Designing a nanobody against a peptidase C39-like protein

The target is a peptidase C39-like domain-containing protein from Chloroflexota: MREIVSPFAEQILQNLLYQGNRNDCAPFTAATLIHAFTHQRVNPLELAQEMNKPVWRGHVPVIRRIPNWATFPWGIVDVLRQYGLASRWRFFIQINQLIEHLSRPILYLPILLSWYPLWAHVMTLVAYRPGWGFGFANTQFERTELDWLEEGRFLKLWNASFRCTVIVTP

The starting binder is a nanobody: QVQLQESGGGLVQAGGSLRLSCKASGIISDIDVITWYRQAPGKERELVALISNIGSTYTVDSVKGRFTISRDNVQNTVYLEMNNLKPEDTAVYYCNALNIDAGRDYWGQGTQVTVSS

A model of the two together, with the target as the first chain:
């Protein structure tokens, strides 16, 4: 079986933060990447509080995060950019793009969504096993190994968000 | 279409320095990241350093502190400054340009770096 692993997997796992029972996957995922690639130590809870503040674009307040509910992909992008990590977000990313780019120096943060019960989660994609699934650095677990998600389940959750994905270049 | 040309390789004694250049031409406005890879004989190609379109940089731990990546936007050239070279740095060095949204890589032909003991 040929596994594809991101060149950044070890760096990310060595810096993986544990969110506990908090509904803070996005701030913890962002803080993990900031720790891994900028060597700045940010408190993910303080990062969440900062993300709760609107950012003004001209006269329009842009809401990045709603406490205890959701962090929007542009909120993740905004925080990563503030720390010097190039990032963007897109809909309709193709599965082949994720797989082909795993070995390249880019990171994909797919937005996973469940309709019932309603929840969302974001984590950093770092590996793929053909015929098995996708491996993630998941801040929900207190471990330094990959969290594997079966391909069919990943696609169901990712399609539910219209394959919304944050793309990061460290 | 993007074309990349590496230069600056050569033979150098251990402890010496080289500066590699990667000159980009063609339609470069959509390039998101330029990356230096290297490939030693009998080994797989490995990441060395990268620079993004916003100027952020990353260098792998094995060369951190010795190699520095930079960009000259006027000349559309990315540089890899290699200092305190070691024999294990001997490899063919490749420049890669990635357009993320188009899903396209562009590769240079490579330049040989040989570090003698």
């Amino acid at each position: 079986m040929r596994e594809i692993v991101s060149p950044f997997a070890e760096q990310i796992l060595q810096n993986l933060l544990y969110q506990g029972n908090r509904n803070d996957c996005a701030p913890f995922t962002a803080a993990t990447l900031i720790h891994a690639f900028t060597h700045q130590r940010v408190n993910p809870l303080e990062l969440a509080q900062e993300m709760n503040k609107p950012v003004w674009r001209g006269h329009v307040p842009v809401i990045r995060r709603i406490p205890n509910w959701a962090t929007f992909p542009w909120g993740i992008v905004d925080v990563l950019r503030q720390y010097g990590l190039a990032s963007r977000w897109r809909f309709f990313i193709q599965i082949n793009q994720l797989i082909e780019h795993l070995s390249r120096p880019i990171l994909y943060l797919p937005i996973l969504l469940s309709w019932y019960p309603l929840w969302a989660h974001v984590m950093t994609l770092v590996a793929y096993r053909p015929g098995w699934g996708f491996g993630f650095a998941n801040t929900q677990f207190e471990r330094t190994e990959l969290d594997w998600l079966e391909e069919g389940r990943f696609l169901k959750l990712w399609n539910a968000s219209f394959r919304c994905t944050v793309i990061v270049t460290p | 279409q993007v074309q990349l040309q590496e230069s600056g390789g050569g033979l150098v004694q251990a402890g010496g320095s080289l500066r590699l250049s990667c000159k980009a031409s063609g339609i470069i406005s959509d390039i998101d990241v330029i990356t230096w890879y290297r490939q030693a004989p009998g080994k797989e190609r490995e990441l060395v350093a990268l620079i993004s379109n916003i100027g952020s940089t990353y260098t792998v731990d094995s060369v951190k502190g010795r190699f520095t990546i930079s960009r000259d936007n006027v000349q559309n050239t990315v540089y890899l400054e290699m200092n305190n070279l070691k024999p294990e740095d001997t490899a063919v060095y490749y420049c890669n340009a990635l357009n993320i949204d188009a899903g396209r890589d562009y590769w240079g032909q490579g330049t040989q770096v040989t570090v003698s003991s």

Residues are numbered sequentially along each chain, without antibody numbering conventions. Every structure and outcome here is a computer prediction, untested by experiment.

The site spans helices, strands and loops of the target. It offers aromatic rings at Phe8 and Phe37, hydrophobic surface at Pro105, Ile106 and Ile167, and positive charges at Arg88, Arg90 and Arg104. All three of the nanobody's CDR loops reach it, along with framework residues Leu47 and Lys64. Each design is compared with the parent sequence, meaning the best so far.

1. The binder's Leu50, in CDR2, rests against target Pro105, and its Ser56 grazes target Gly84, Thr169 and Pro170. In CDR3, Asp105 forms a salt bridge with target Arg104. Do L50F, S56F and D105F together affect binding? They seem to: predicted binding weakens sharply, and no reliable pose emerges. Added bulk or the lost charge pair could be responsible, but we cannot separate them. The parent sequence stays.

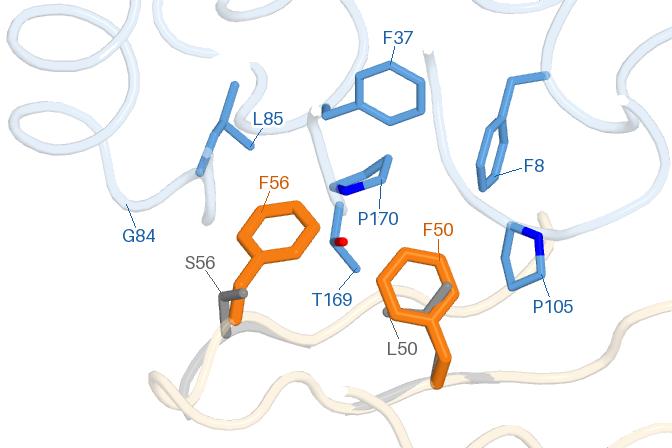
S56F and L50F are overlaid on the earlier pose near target Gly84, Pro105 and Pro170, with old side chains gray, new ones orange and target residues blue. Throughout, dashed lines are the polar contacts of just the one model drawn; some don't hold up in repeat predictions, and the text doesn't count them.

2. In CDR1, the binder's Asp32 makes a salt bridge with target Arg88. If the D32I design were built, would it beat the parent sequence? Probably not; it is predicted to fall far short, and we discard it. The complex has no dependable arrangement. Isoleucine can neither balance arginine's charge nor accept its hydrogen bonds, which suggests that this pairing helps position the nanobody.

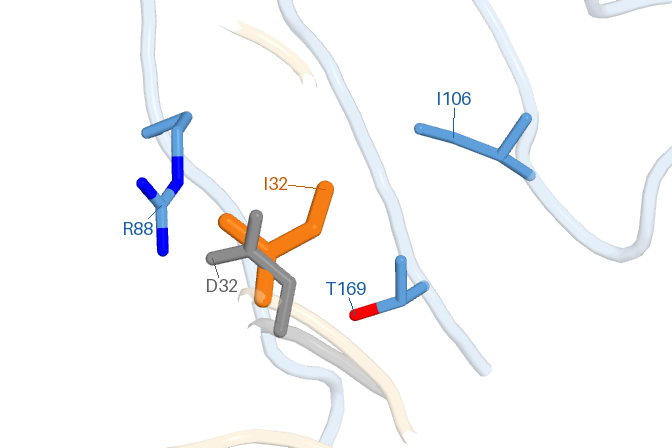
D32I is shown with target Arg88, Ile106 and Thr169.

3. The binder's Thr35, in CDR1, and Leu50 both lie against target Pro105, while its Ser56 brushes target Gly84, Thr169 and Pro170. Does a design with T35K, L50P and S56T gain or lose affinity? It is predicted to lose a great deal, with no trustworthy pose, and is set aside. Lysine brings charge to a nonpolar contact, proline can distort a strand, and threonine adds a branch. Any of these might be the cause.

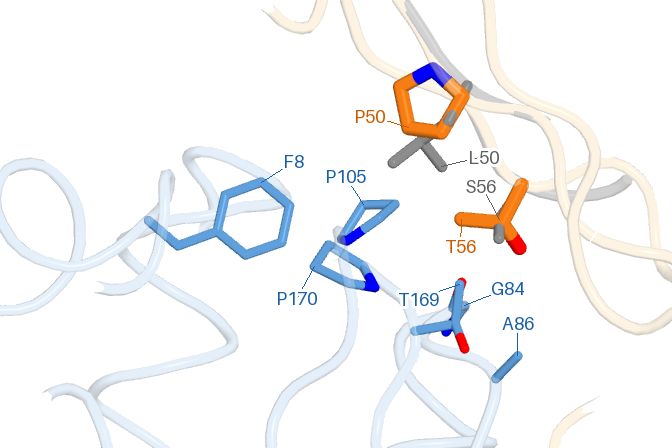
S56T and L50P are overlaid on the earlier pose near target Phe8, Gly84, Pro105 and Pro170.

4. In CDR3, the binder's Leu98 packs against target Ile106. Which binds more tightly, the L98F design or the parent sequence? The L98F design does, by prediction, and it becomes the parent sequence. Phe98 keeps the Ile106 contact and also reaches target His101 and Arg104, so the broad ring probably covers surface that leucine leaves open. Elsewhere, binder Leu47 meets target Pro105, and binder Ser56 gains a hydrogen bond to the backbone of target Gly84.

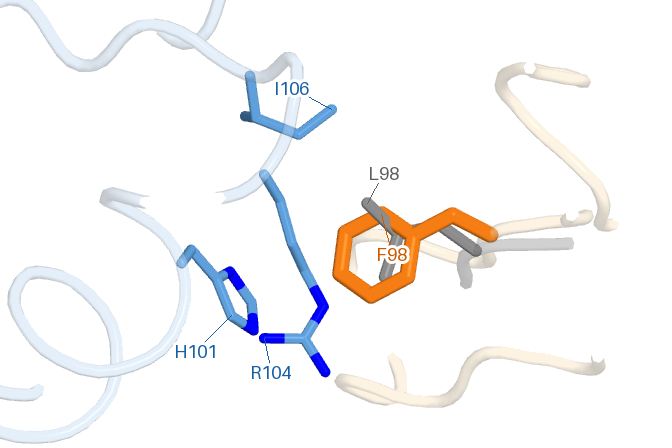
L98F is shown with target His101, Arg104 and Ile106.

5. The binder's Asp101, also in CDR3, forms salt bridges with target Arg88 and Arg90. Does D101Q make a difference to binding? It appears to: modelled binding is much weaker, and the mutation is dropped. Gln101 holds no lasting contact with the target. An amide can form hydrogen bonds but carries no charge, so polarity alone seems insufficient beside these arginines.

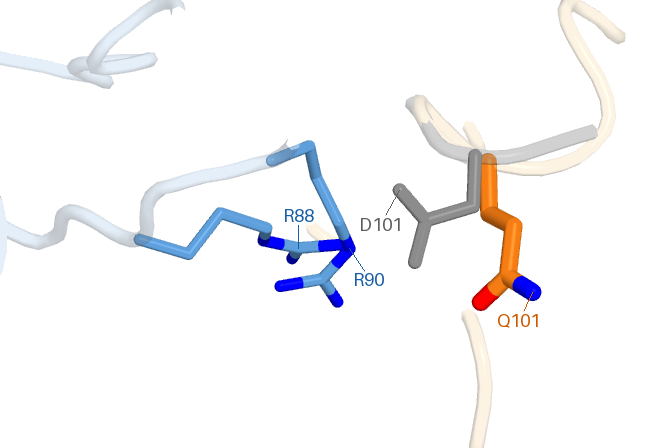
D101Q is shown with target Arg88 and Arg90.

6. The binder's Ser56 now hydrogen-bonds to the target backbone at Gly84 and Pro170. Would an S56D design outdo the parent sequence? Probably not; it is expected to bind far less well, so we keep serine. No convincing pose is found. Aspartate is larger and cannot ordinarily donate a hydrogen bond, and its charge may sit poorly near backbone carbonyl oxygens.

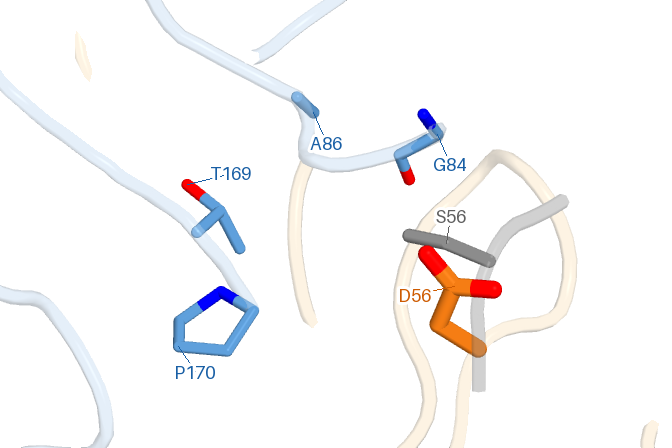
S56D is shown with target Gly84, Ala86, Thr169 and Pro170.

7. Take the same binder serine, with its bonds to the backbone of target Gly84 and Pro170. Does S56Q raise or lower affinity? It lowers predicted affinity steeply, again leaving the pose uncertain, and is not kept. Glutamine is neutral and can donate hydrogen bonds, so aspartate's charge is unlikely to be the whole story. A shortage of room would explain both results.

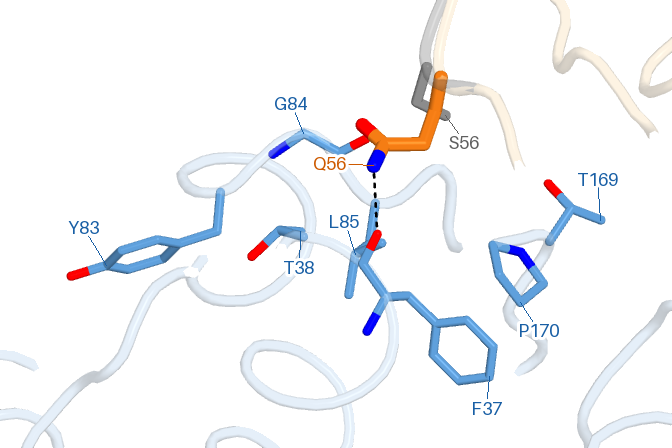
S56Q is shown with target Phe37, Gly84, Leu85 and Pro170.

8. Return to binder Asp101 and its salt bridges with target Arg88 and Arg90. Which holds the target better, the D101G design or the parent sequence? The parent sequence does, by a wide computed margin, and it stays. The glycine design has no reliable pose. Glycine may loosen the loop, but what it shares with glutamine is the missing negative charge, the likelier explanation.

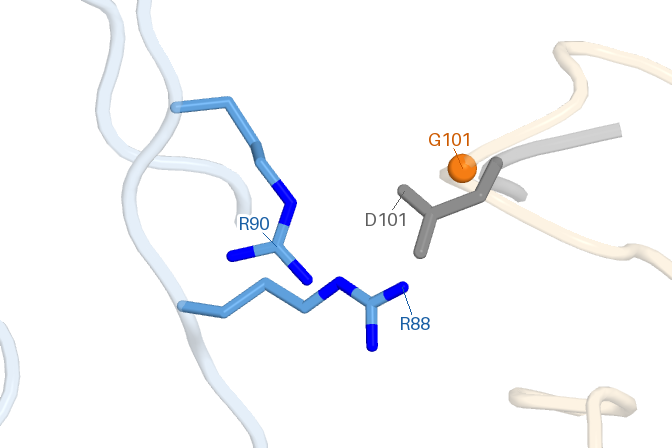
D101G is shown with target Arg88 and Arg90.

9. The binder's Thr57, in CDR2, makes only glancing contact with target Phe37. Does T57I matter for binding? It seems to: predicted binding weakens, and we retain threonine. Ile57 finds no steady partner, and neighbouring Ser56 loses its hydrogen bond to the backbone of target Gly84. The mutation may shift the loop while gaining no packing in return.

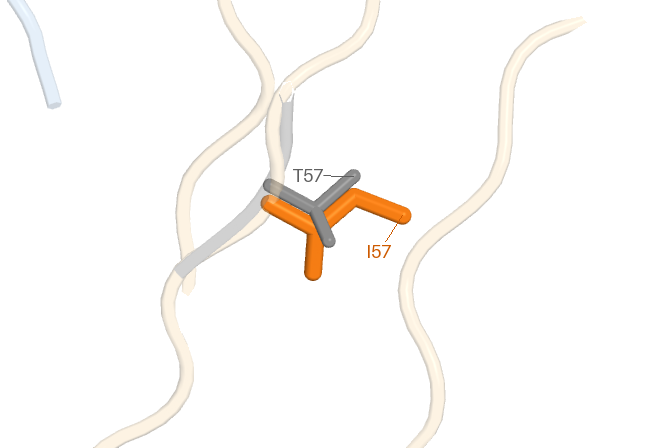
T57I is shown with no target residue near enough to be drawn.

10. In CDR3, the binder's Gly103 just brushes target His101. Suppose we built the G103S design: would it beat the parent sequence? Most likely yes, according to the prediction, and it becomes the parent sequence, keeping L98F. Ser103 forms a hydrogen bond with target His101. A small polar side chain plausibly turns a passing contact into a specific one without crowding it.

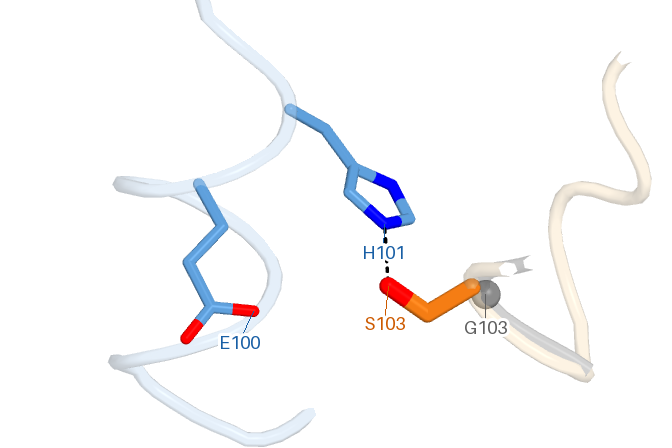
G103S is shown with target Glu100 and His101.

11. In CDR2, the binder's Ser52 sits against target Thr169, and its Tyr58 against target Phe8 and Phe37. Binder Asp105 still pairs with target Arg104. Is affinity gained or lost with S52T, Y58L and D105N? Much is lost in the prediction, which yields no dependable pose, so none is carried forward. The design adds a branch, removes an aromatic ring and neutralises a charge, and we cannot tell which costs most.

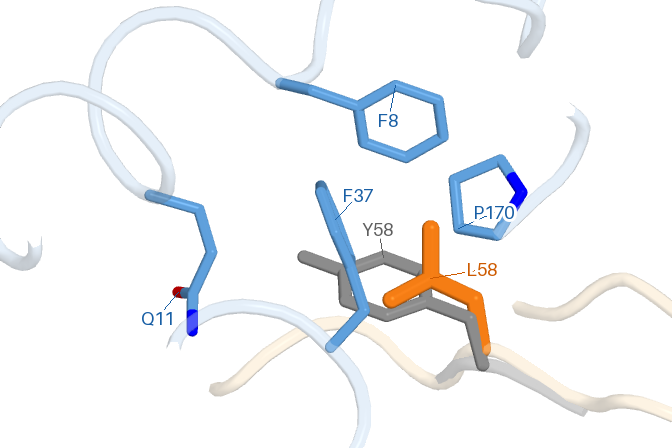
Y58L is overlaid on the earlier pose near target Phe8, Gln11 and Phe37.

12. The binder's Gly55, in CDR2, has no regular partner, and its Ser56 bonds to the backbone of target Gly84 and Pro170. In CDR3, Ile100 packs against target Ile106 and Ile167. Which binds more tightly, the parent sequence or a design with G55D, S56G and I100V? The new design is predicted to, and all three mutations enter the parent sequence. Asp55 makes no lasting contact, Gly56 only skims Gly84 and Pro170, and Val100 keeps both isoleucine contacts. Binder Leu47 and Leu50 leave target Pro105, while Leu47 gains target Phe8 and binder Ile54 gains target Gly84. Smaller side chains may let the nanobody settle differently, though no single mutation can take the credit.

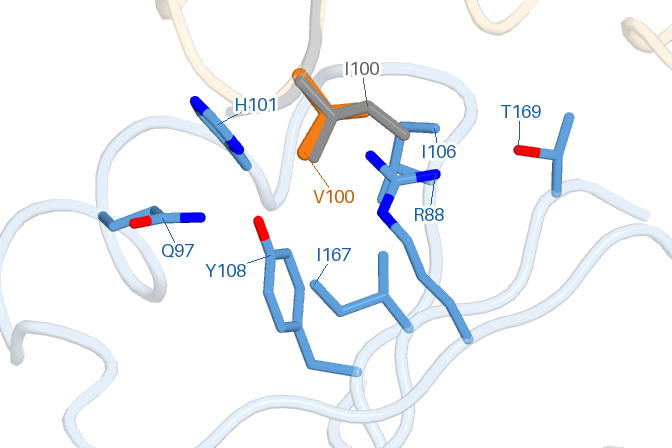
I100V is shown with target Ile106, Tyr108 and Ile167.

13. Now binder Gly56 skims target Gly84 and Pro170, binder Phe98 covers target His101, Arg104 and Ile106, and binder Ser103 bonds to that histidine. Do G56S, F98L and S103D together alter binding? They seem to: computed binding falls sharply, and the parent sequence stays. Ser56 regains a hydrogen bond to the Pro170 backbone, and binder Leu47 and Leu50 return to target Pro105, but Leu98 no longer reaches His101. Asp103 still bonds to His101, yet lies close to the like charge of target Glu100. Repulsion and lost ring packing are both plausible causes, and the earlier gain from L98F supports the latter.

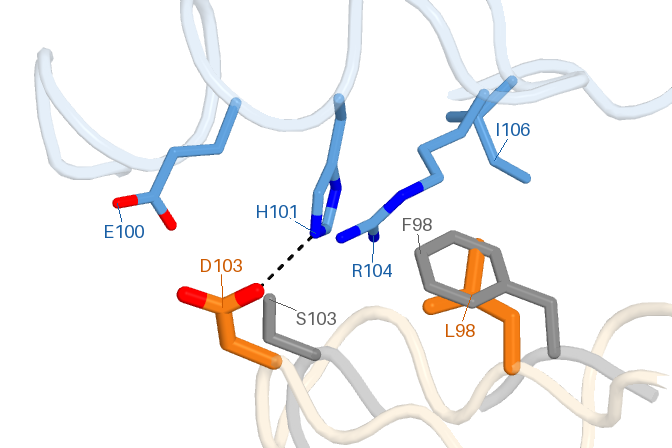
F98L and S103D are shown with target Glu100, His101, Arg104 and Ile106.

14. The binder's Tyr58 nestles against target Phe8 and Phe37. Would a Y58R design surpass the parent sequence? Probably not; it is predicted to trail far behind, and tyrosine stays. Arg58 touches Phe37 but loses Phe8. Binder Leu47 also trades target Phe8 for Pro105, and binder Lys64 stops packing against target His39. A flexible, charged side chain seems a poor substitute for a ring on this aromatic patch.

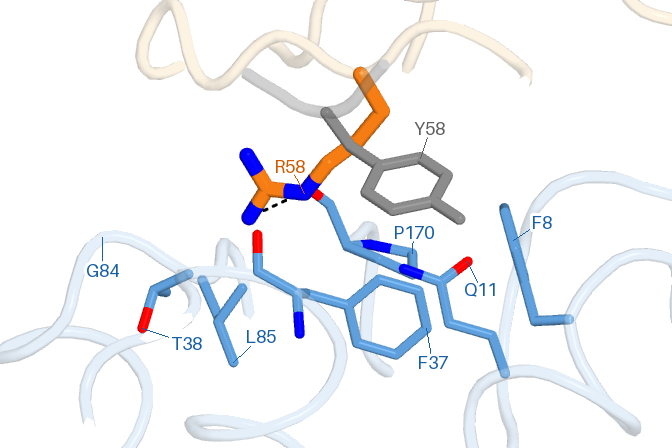
Y58R is shown with target Phe8, Gln11 and Phe37.

15. Binder Asp101 still bridges target Arg88 and Arg90. Does the D101L design gain or lose affinity? It loses predicted affinity and is not adopted. Leu101 packs against both arginines, while binder Lys64 loses its packing with target His39. That nonpolar contact may explain why the drop is milder than with glutamine or glycine, although those were tried in an earlier parent sequence. It apparently cannot replace the salt bridges.

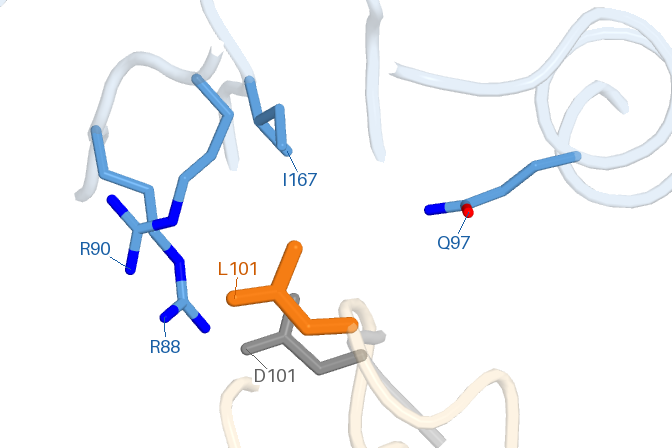
D101L is shown with target Arg88, Arg90, Gln97 and Ile167.

The best design overall is design 12, carrying G55D, S56G, L98F, I100V and G103S. It is predicted to bind far better than the starting nanobody, with a confidently modelled interface.

Its sequence is: QVQLQESGGGLVQAGGSLRLSCKASGIISDIDVITWYRQAPGKERELVALISNIDGTYTVDSVKGRFTISRDNVQNTVYLEMNNLKPEDTAVYYCNAFNVDASRDYWGQGTQVTVSS

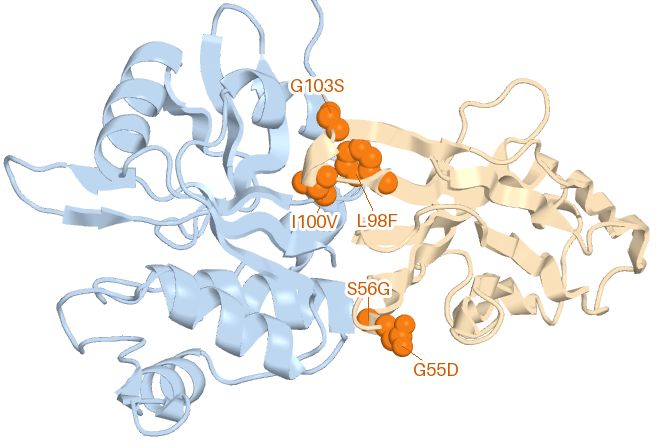
The final complex is shown with the target pale blue, the binder pale orange and side chains that differ from the start as orange spheres.

What, then, does this target want from a binder? The predictions favor negative charges at binder positions 32 and 101, facing target Arg88 and, for position 101, Arg90 as well. Binder Asp105 also pairs with target Arg104, though its contribution is never tested alone. They favor aromatic rings at binder position 58, against target Phe8 and Phe37, and at position 98, across target His101, Arg104 and Ile106. A branched hydrophobic residue suits binder position 100, beside target Ile106 and Ile167, and a small, neutral hydrogen-bonding residue suits position 103, beside target His101.

The predictions argue against neutralising the aspartates that face target Arg88, putting anything larger than serine at binder position 56, or replacing Thr57 with isoleucine or Tyr58 with arginine. More tentatively, they also discourage a negative charge near target Glu100.